The binder covered a mostly helical surface on a dehydrogenase from Sulfolobaceae, where leucine, isoleucine, methionine and alanine side chains lay among polar and charged ones. It was a 79-residue minibinder that rested its first helix along this surface, with some support from its second.

Target sequence, possibly a single domain of the protein: MAGQIDVVQIARLSERERESTMRSLFQQLLALNDDQKLSTLKGLVKEMGEKANDEEYINLCKTNMKLASTLSDDMLKVFLKIRLQASAELPKNIHDRDMNMINRALALVEPSIREKIQRNMPS

Starting binder: SLETELFLLEFHIQFSQFFINIYKAERAELRRRIADGDDDDGLEDKLRETERKLRRMRRRKRRHQREYRRVKREYDREQ

Predicted complex (target, then binder):
């Protein structure tokens, strides 16, 4: 999955097309078991960190947050745990950038999306 | 690994600080509107809710900071 996805190409789509494309990929991701989810997300975060500029990266994060917010609270908690673990297992320069991009995207999404992510954040 | 744990704790500290900053700004605006005599009946309730969220985030941040210091000491010992 990760090797078949061009994150820069997706980031450059219109917001509508990006959301549609990412919704399909998100559904495929959700069908994977937790180990496969982790492996896939590590590949995607690595590619974003290596290939996307800041605007592209933030747009991907915003769209992903919107899609993740459509999950139940229980599913969102699991997703957030795995998403953060994926970032944490990557080299320091990549996970530091990822943390910065996540926080910048949180500032830009709708308050209801931000609130749902906040109440479901692990720990 | 201890490196992974430290990263996750750093993220949670920054995540909490992000919301602390948001709630402080909301509190300031709500206080200003109340002081200005704004006739919105729900302002006091909104202020109380914002203050609860702010206290929760500050406690969360302090908890993660304490855990970070504990894990950091162990990490430094292993280097």
């Amino acid at each position: 999955m990760a090797g078949q996805i061009d994150v820069v190409q997706i980031a450059r789509l219109s917001e509508r097309e990006r959301e549609s494309t990412m919704r399909s990929l998100f559904q495929q991701l959700l069908a994977l078991n937790d180990d496969q989810k982790l492996s896939t997300l590590k590949g995607l975060v690595k590619e974003m960190g290596e290939k996307a500029n800041d605007e592209e990266y933030i747009n991907l994060c915003k769209t992903n947050m919107k899609l993740a917010s459509t999950l139940s609270d229980d599913m969102l908690k699991v997703f957030l745990k795995i998403r953060l673990q994926a970032s944490a297992e990557l080299p320091k320069n990549i996970h530091d950038r990822d943390m910065n991009m996540i926080n910048r995207a949180l500032a830009l999404v709708e308050p209801s999306i931000r609130e749902k992510i906040q109440r479901n954040m692990p720990s | 690994s201890l490196e992974t744990e430290l990263f996750l704790l750093e993220f949670h500290i920054q995540f909490s600080q992000f919301f602390i900053n948001i709630y402080k700004a909301e509190r300031a605006e709500l206080r200003r509107r109340i002081a200005d005599g704004d006739d919105d009946d729900g302002l006091e309730d909104k202020l109380r809710e914002t203050e609860r969220k702010l206290r929760r985030m500050r406690r969360r941040k302090r908890r993660h900071q304490r855990e970070y210091r504990r894990v950091k000491r162990e990490y430094d010992r292993e280097q």

All structures and binding effects here were computed, and only experiments could confirm them. Each round mutated the running best, initially the starting binder, and was judged against it.

## Round 1: L8F

L8F enlarged a leucine in the binder's first helix that lay against target L84 and A88. The variant was far less likely to bind, by the model. No reliable binding pose emerged, suggesting too little room for an aromatic ring.

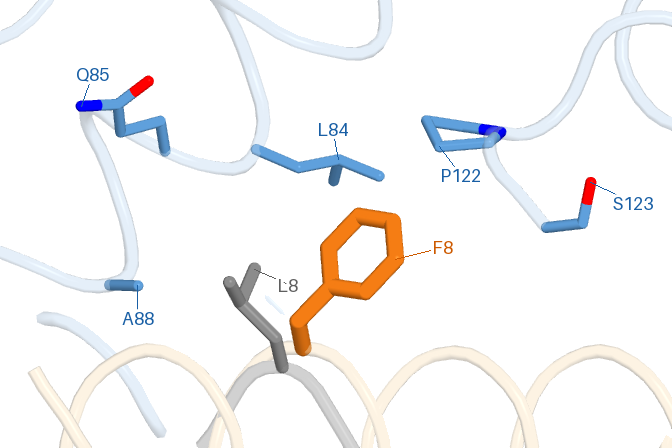
Binder mutation L8F near target L84 and A88, with the old side chain gray, the new one orange and target residues blue. In every panel, a dashed line is a polar contact in that particular model; the description keeps to bonds found in a majority of the models.

## Round 2: F19H and H64N

F19H replaced a first-helix ring resting on target R114 and Q118, while H64N changed a second-helix residue touching target S123. Predicted binding was much weaker. The model could not place the binder with confidence, and neither mutation could be blamed separately.

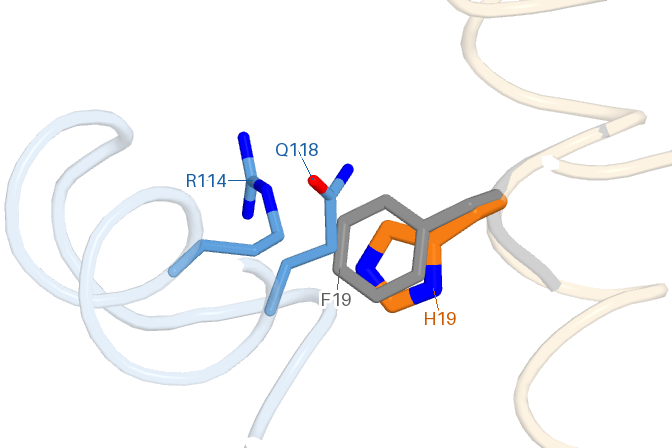
F19H, overlaid on the earlier pose, beside target R114 and Q118.

## Round 3: F15Y

Binder F15 nestled against target L106, Q118 and M121, and F15Y gave its ring a hydroxyl. The model rated binding far less likely. The pose became uncertain, perhaps because burying a hydroxyl is costly without a hydrogen-bond partner.

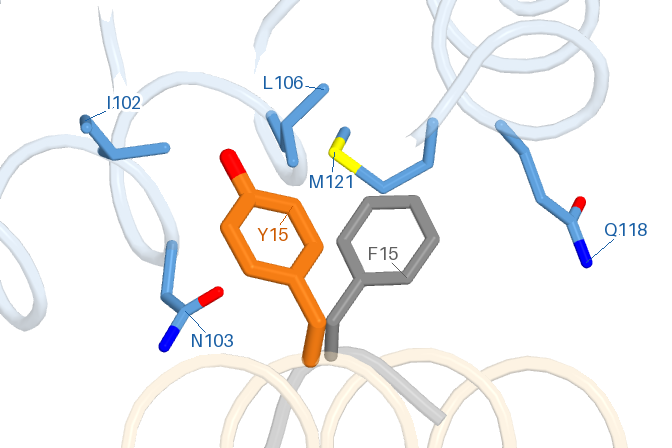
F15Y among target L106, Q118 and M121.

## Round 4: T4V and F7G

Early in the first helix, T4V replaced a threonine that grazed target Q85, A88 and E89, and F7G removed a ring contacting target S87, A88, H95 and M99. The pair was predicted to bind much more tightly and became the running best.

V4 packed against A88 and E89, the G7 backbone hydrogen-bonded to H95, and binder E10 gained a salt bridge to target K92. Removing the ring may have let the helix settle closer, though this round did not separate the two mutations.

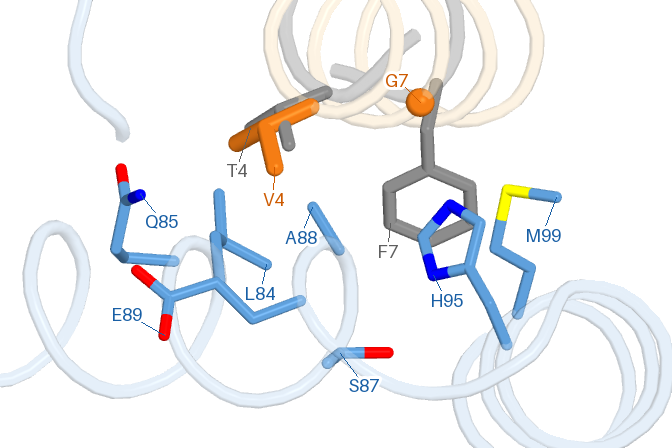
T4V and F7G facing target A88, E89, H95 and M99.

## Round 5: E10T

E10T removed the binder glutamate that paired with target K92, touched M99 and sat near the like-charged D96. Binding was predicted to weaken sharply. T10 held no steady contact, and binder V4 and F15 lost packing on target E89 and I117, respectively. The glutamate's contacts apparently outweighed any repulsion.

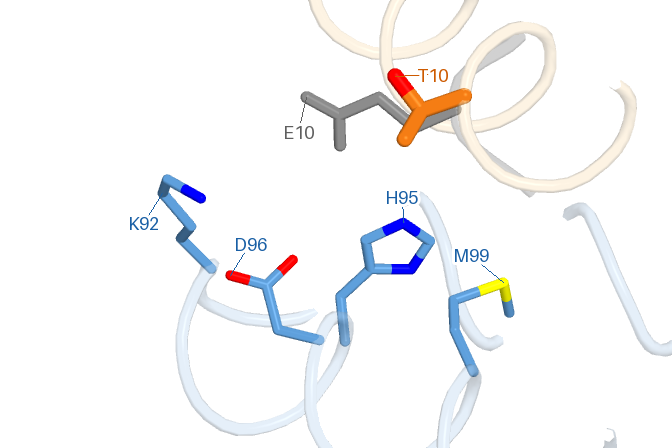
E10T near target K92, D96 and M99.

## Round 6: Q14K

Q14K put a positive charge midway along the first helix, where glutamine only brushed target M99 and N103. By the model, this variant was much less likely to bind. Lysine brushed the same residues, so the contacts did not explain the drop.

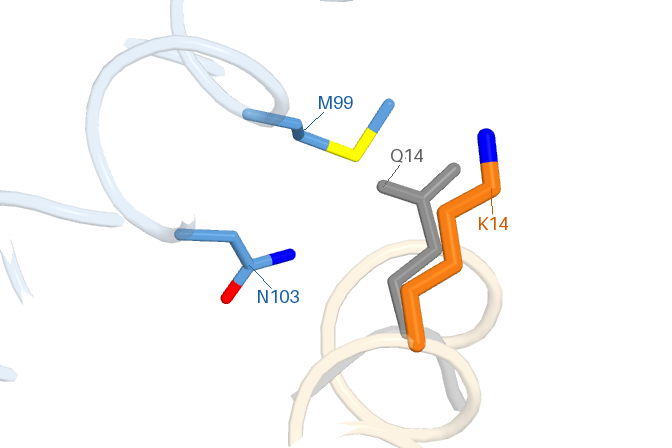
Q14K beside target M99 and N103.

## Round 7: L8F

L8F was tried again, now alongside V4 and G7, with the leucine still against target L84 and A88. Predicted binding was far weaker. Again no dependable pose was found, consistent with crowding in both backgrounds.

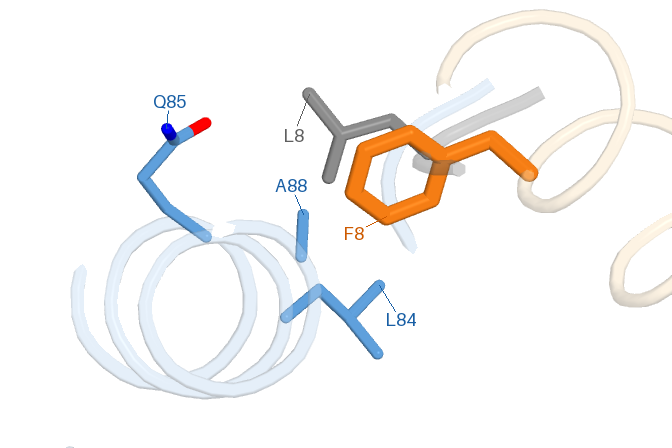
L8F beside target L84, Q85 and A88.

## Round 8: K53M

In the binder's second helix, K53M replaced a lysine that formed a salt bridge with target E115. The variant was more likely to bind, by the model, and was carried forward. M53 only skimmed target Q118, while binder Y23 lost its hydrogen bond to E115 and binder M57 its packing on Q118. These changes left the gain unexplained.

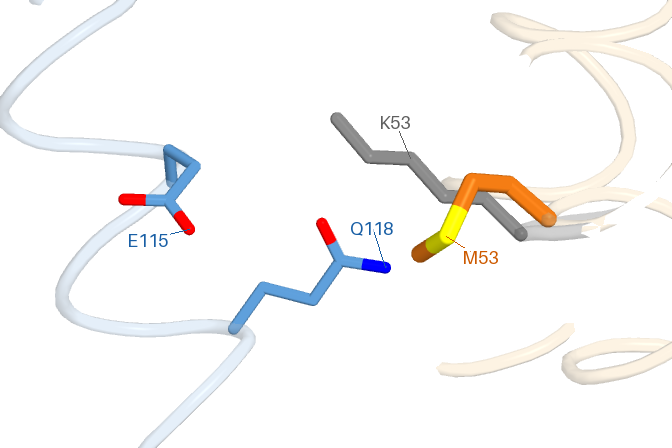
K53M near target E115 and Q118.

## Round 9: F15V

F15V shrank the binder side chain lying against target L106, I117, Q118 and M121. The model predicted much weaker binding and gave no trustworthy pose. Together with F15Y, this suggested a site needing both bulk and a nonpolar tip.

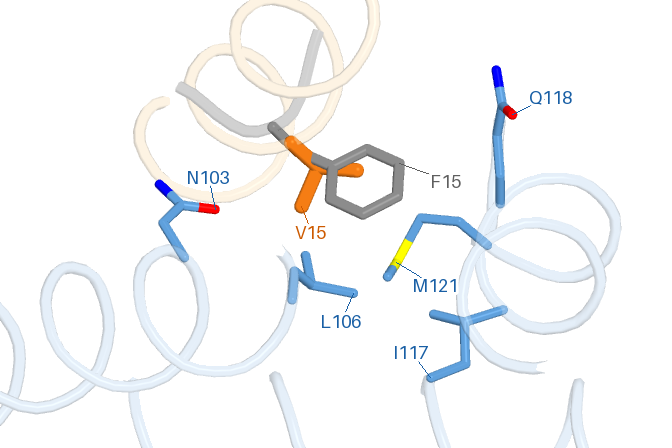
F15V, overlaid on the earlier pose, among target L106, I117, Q118 and M121.

## Round 10: V4T

V4T restored threonine where the binder's valine contacted target A88 and E89. Binding became far less likely, by the model. T4 kept only the A88 contact. This reversal showed that valine mattered in its own right alongside G7, probably because its methyl group packed better than a similarly sized hydroxyl.

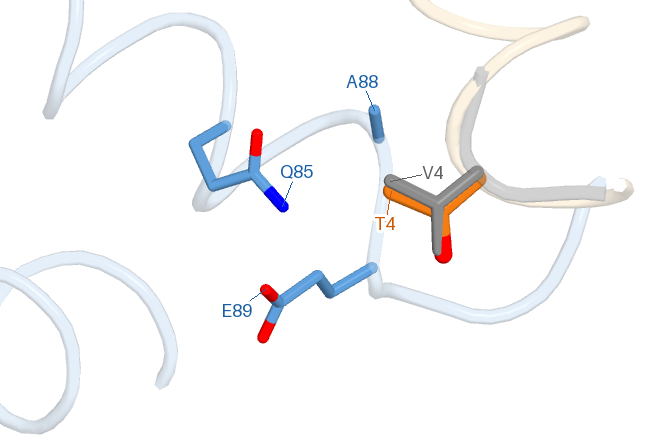
V4T facing target Q85, A88 and E89.

## Round 11: E10G and F18M

E10G removed the binder side chain that reached target K92 and M99, while F18M replaced a first-helix ring spanning target N103, L106, A107 and R114. The pair was predicted to bind far more weakly.

G10 made no lasting contact, M18 kept only L106 and A107, and binder G7 lost its bond to target H95, although some packing appeared elsewhere. Given round 5, losing the glutamate may have been enough.

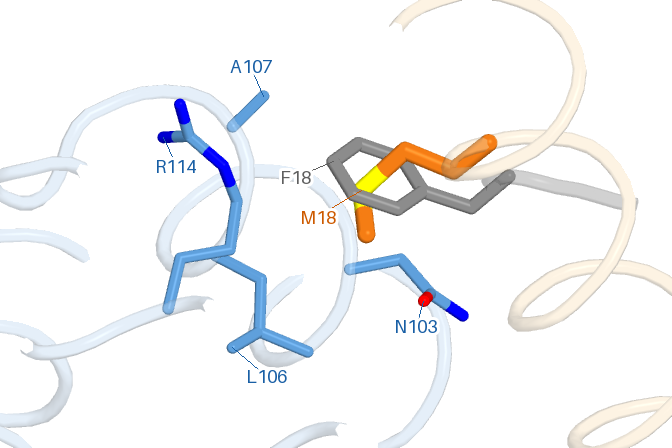
F18M beside target N103, L106, A107 and R114.

## Round 12: E10N and F19V

E10N neutralized the binder's partner for target K92, and F19V trimmed the side chain covering target R114 and Q118. The model found binding much less likely. With no reliable pose to inspect, lost charge pairing and lost packing were both plausible causes.

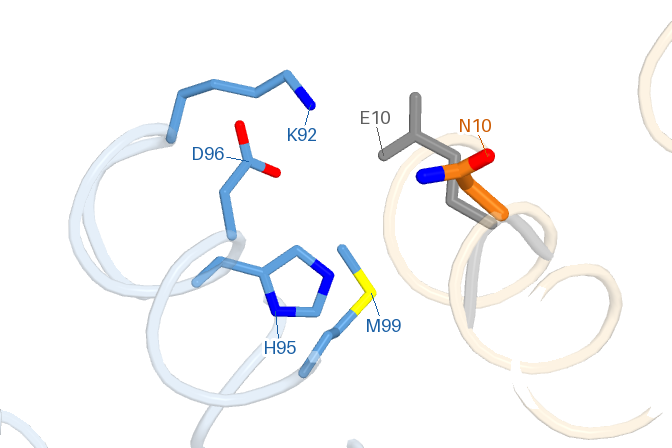
E10N, overlaid on the earlier pose, near target K92, D96 and M99.

## Round 13: F19K

F19K exchanged the binder ring on target R114 and Q118 for a lysine. Predicted binding weakened greatly, and the binder's placement was uncertain. A flexible, positive chain probably suited the neighboring arginine less well than a flat ring had.

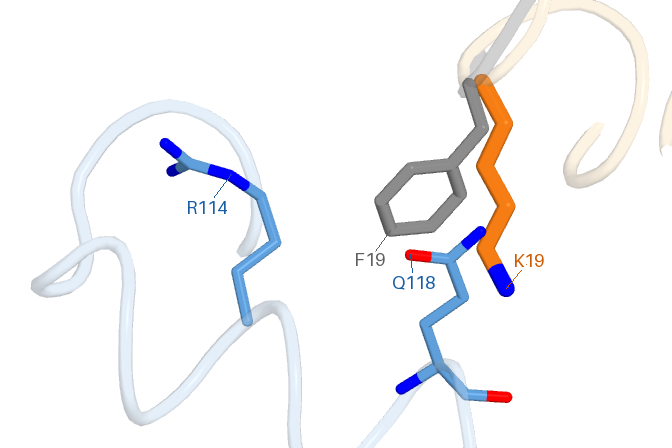
F19K, overlaid on the earlier pose, beside target R114 and Q118.

## Round 14: F19W and I22L

F19W enlarged that same ring, and I22L reshaped a binder side chain just reaching target R114. The variant was predicted to bind more weakly. W19 still lay on target R114 and Q118, and L22 still grazed R114, so the contacts offered no clear cause. The milder loss than in other F19 variants hinted that an aromatic ring helped.

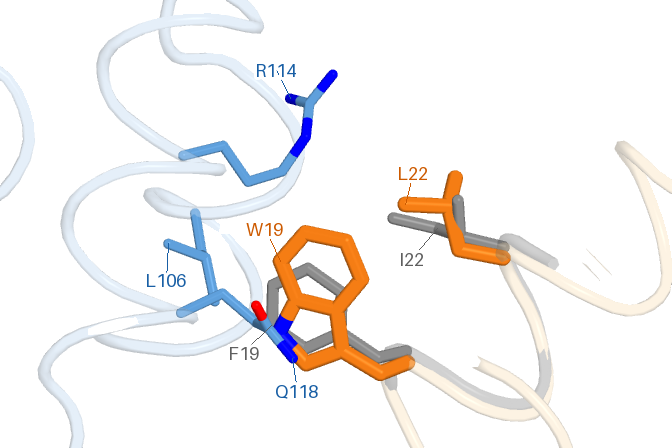
F19W and I22L near target R114 and Q118.

## Round 15: H12K and Q14R

H12K changed a binder residue resting on target M121 and P122, and Q14R one now resting on target M99. By the model, the pair was less likely to bind.

K12 kept P122 and hydrogen-bonded to the backbone of target S123, while R14 kept M99 and formed a salt bridge with target D96. However, binder F11 traded M121 for target S87 and H95, binder V4 lost target A88, and binder R60 lost its bond to the P122 backbone. The new polar links may have shifted the helix at the expense of existing contacts.

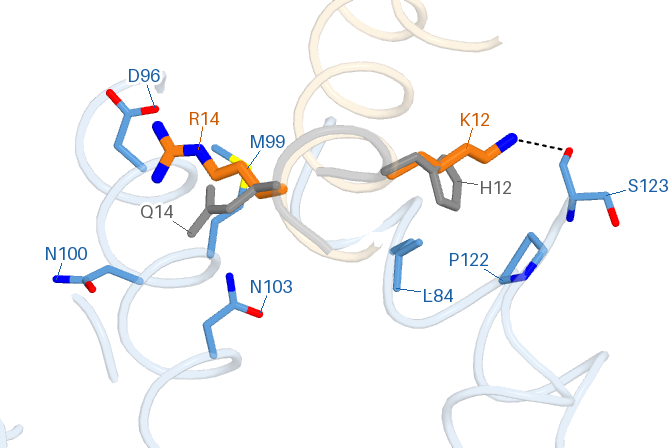
H12K and Q14R with target D96, M99, P122 and S123.

## Round 16: F18N

F18N put a small amide in place of the binder ring on target N103, L106, A107 and R114. Tighter binding was predicted, making this the running best.

N18 packed against N103 and hydrogen-bonded to both its side chain and backbone. Binder I22 gained packing on A107, and binder Y23 both touched and hydrogen-bonded to target E115. An amide probably matched the polar N103 better than a ring had.

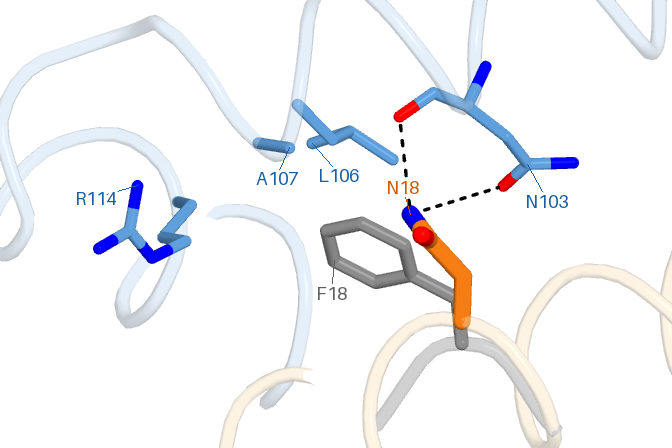
F18N facing target N103, L106, A107 and R114.

## Round 17: I22D

I22D introduced a negative charge where the binder's isoleucine lay against target A107 and R114. The variant was much less likely to bind, by the model. D22 scarcely reached R114, binder N18 lost its bond to the target N103 backbone, and binder E10 and Q14 slipped off target M99. Nonpolar packing seemed more useful here than an opposite charge near the arginine.

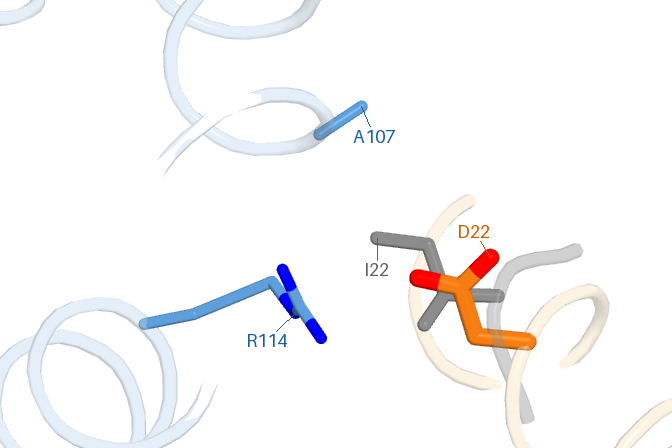
I22D beside target A107 and R114.

## Round 18: L8I and S16T

L8I reshaped the binder leucine on target L84 and A88, while S16T changed a first-helix serine with no stable target contact. Predicted binding was about the same, so the running best was kept. I8 touched target Q85 and A88, T16 stayed unengaged, and gains and losses elsewhere may have balanced out. Position 8 appeared to tolerate an aliphatic side chain of equal size.

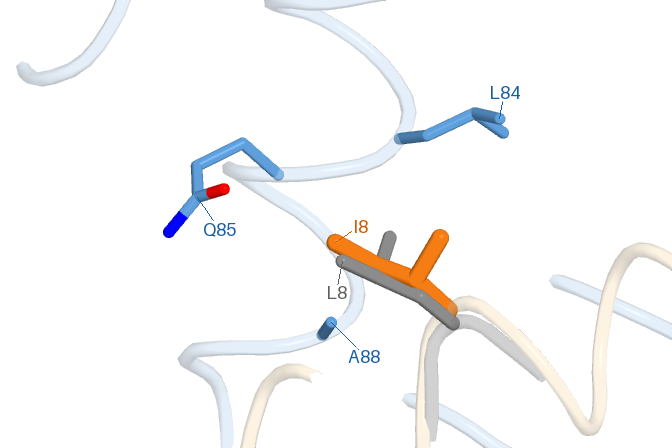
L8I near target L84, Q85 and A88.

## What the predictions favored

The best design overall came from round 16. It carried T4V, F7G, F18N and K53M, had a confidently modelled interface, and was predicted to bind far more tightly than the start.

Final binder: SLEVELGLLEFHIQFSQNFINIYKAERAELRRRIADGDDDDGLEDKLRETERMLRRMRRRKRRHQREYRRVKREYDREQ

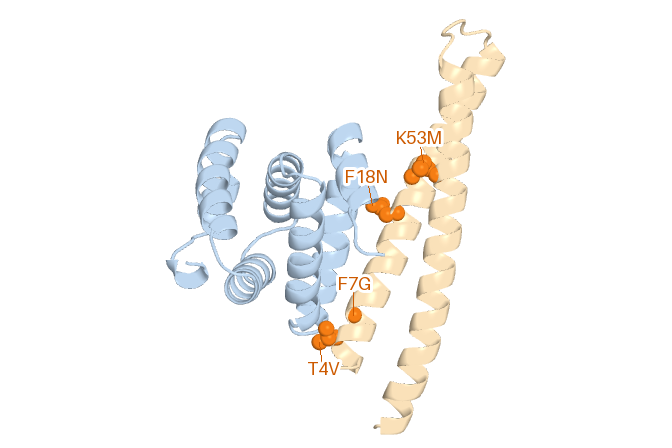
The final complex, with the target pale blue, the binder pale orange and side chains that differ from the start as orange spheres.

The predictions favored a nonpolar stripe along the binder's first helix: valine at 4 and a medium aliphatic residue at 8 against target A88, phenylalanine at 15 against target L106 and M121, and phenylalanine at 19 and isoleucine at 22 against target R114. Binder F11, never varied, filled out the stripe against target L84, M99, I102 and M121.

Around it, they favored glycine at 7 near target H95, tested only as part of a pair, glutamate at 10 for target K92, and asparagine at 18 for target N103. On the second helix, methionine was preferred to lysine at 53, for unclear reasons.

By the model, the things to avoid were an aromatic ring at binder position 8, loss of the glutamate at 10, positive charge at 14 or 19, a smaller or hydroxyl-bearing residue at 15, and aspartate at 22. An added salt bridge did not by itself ensure tighter predicted binding, so each mutation needed judging across the whole interface.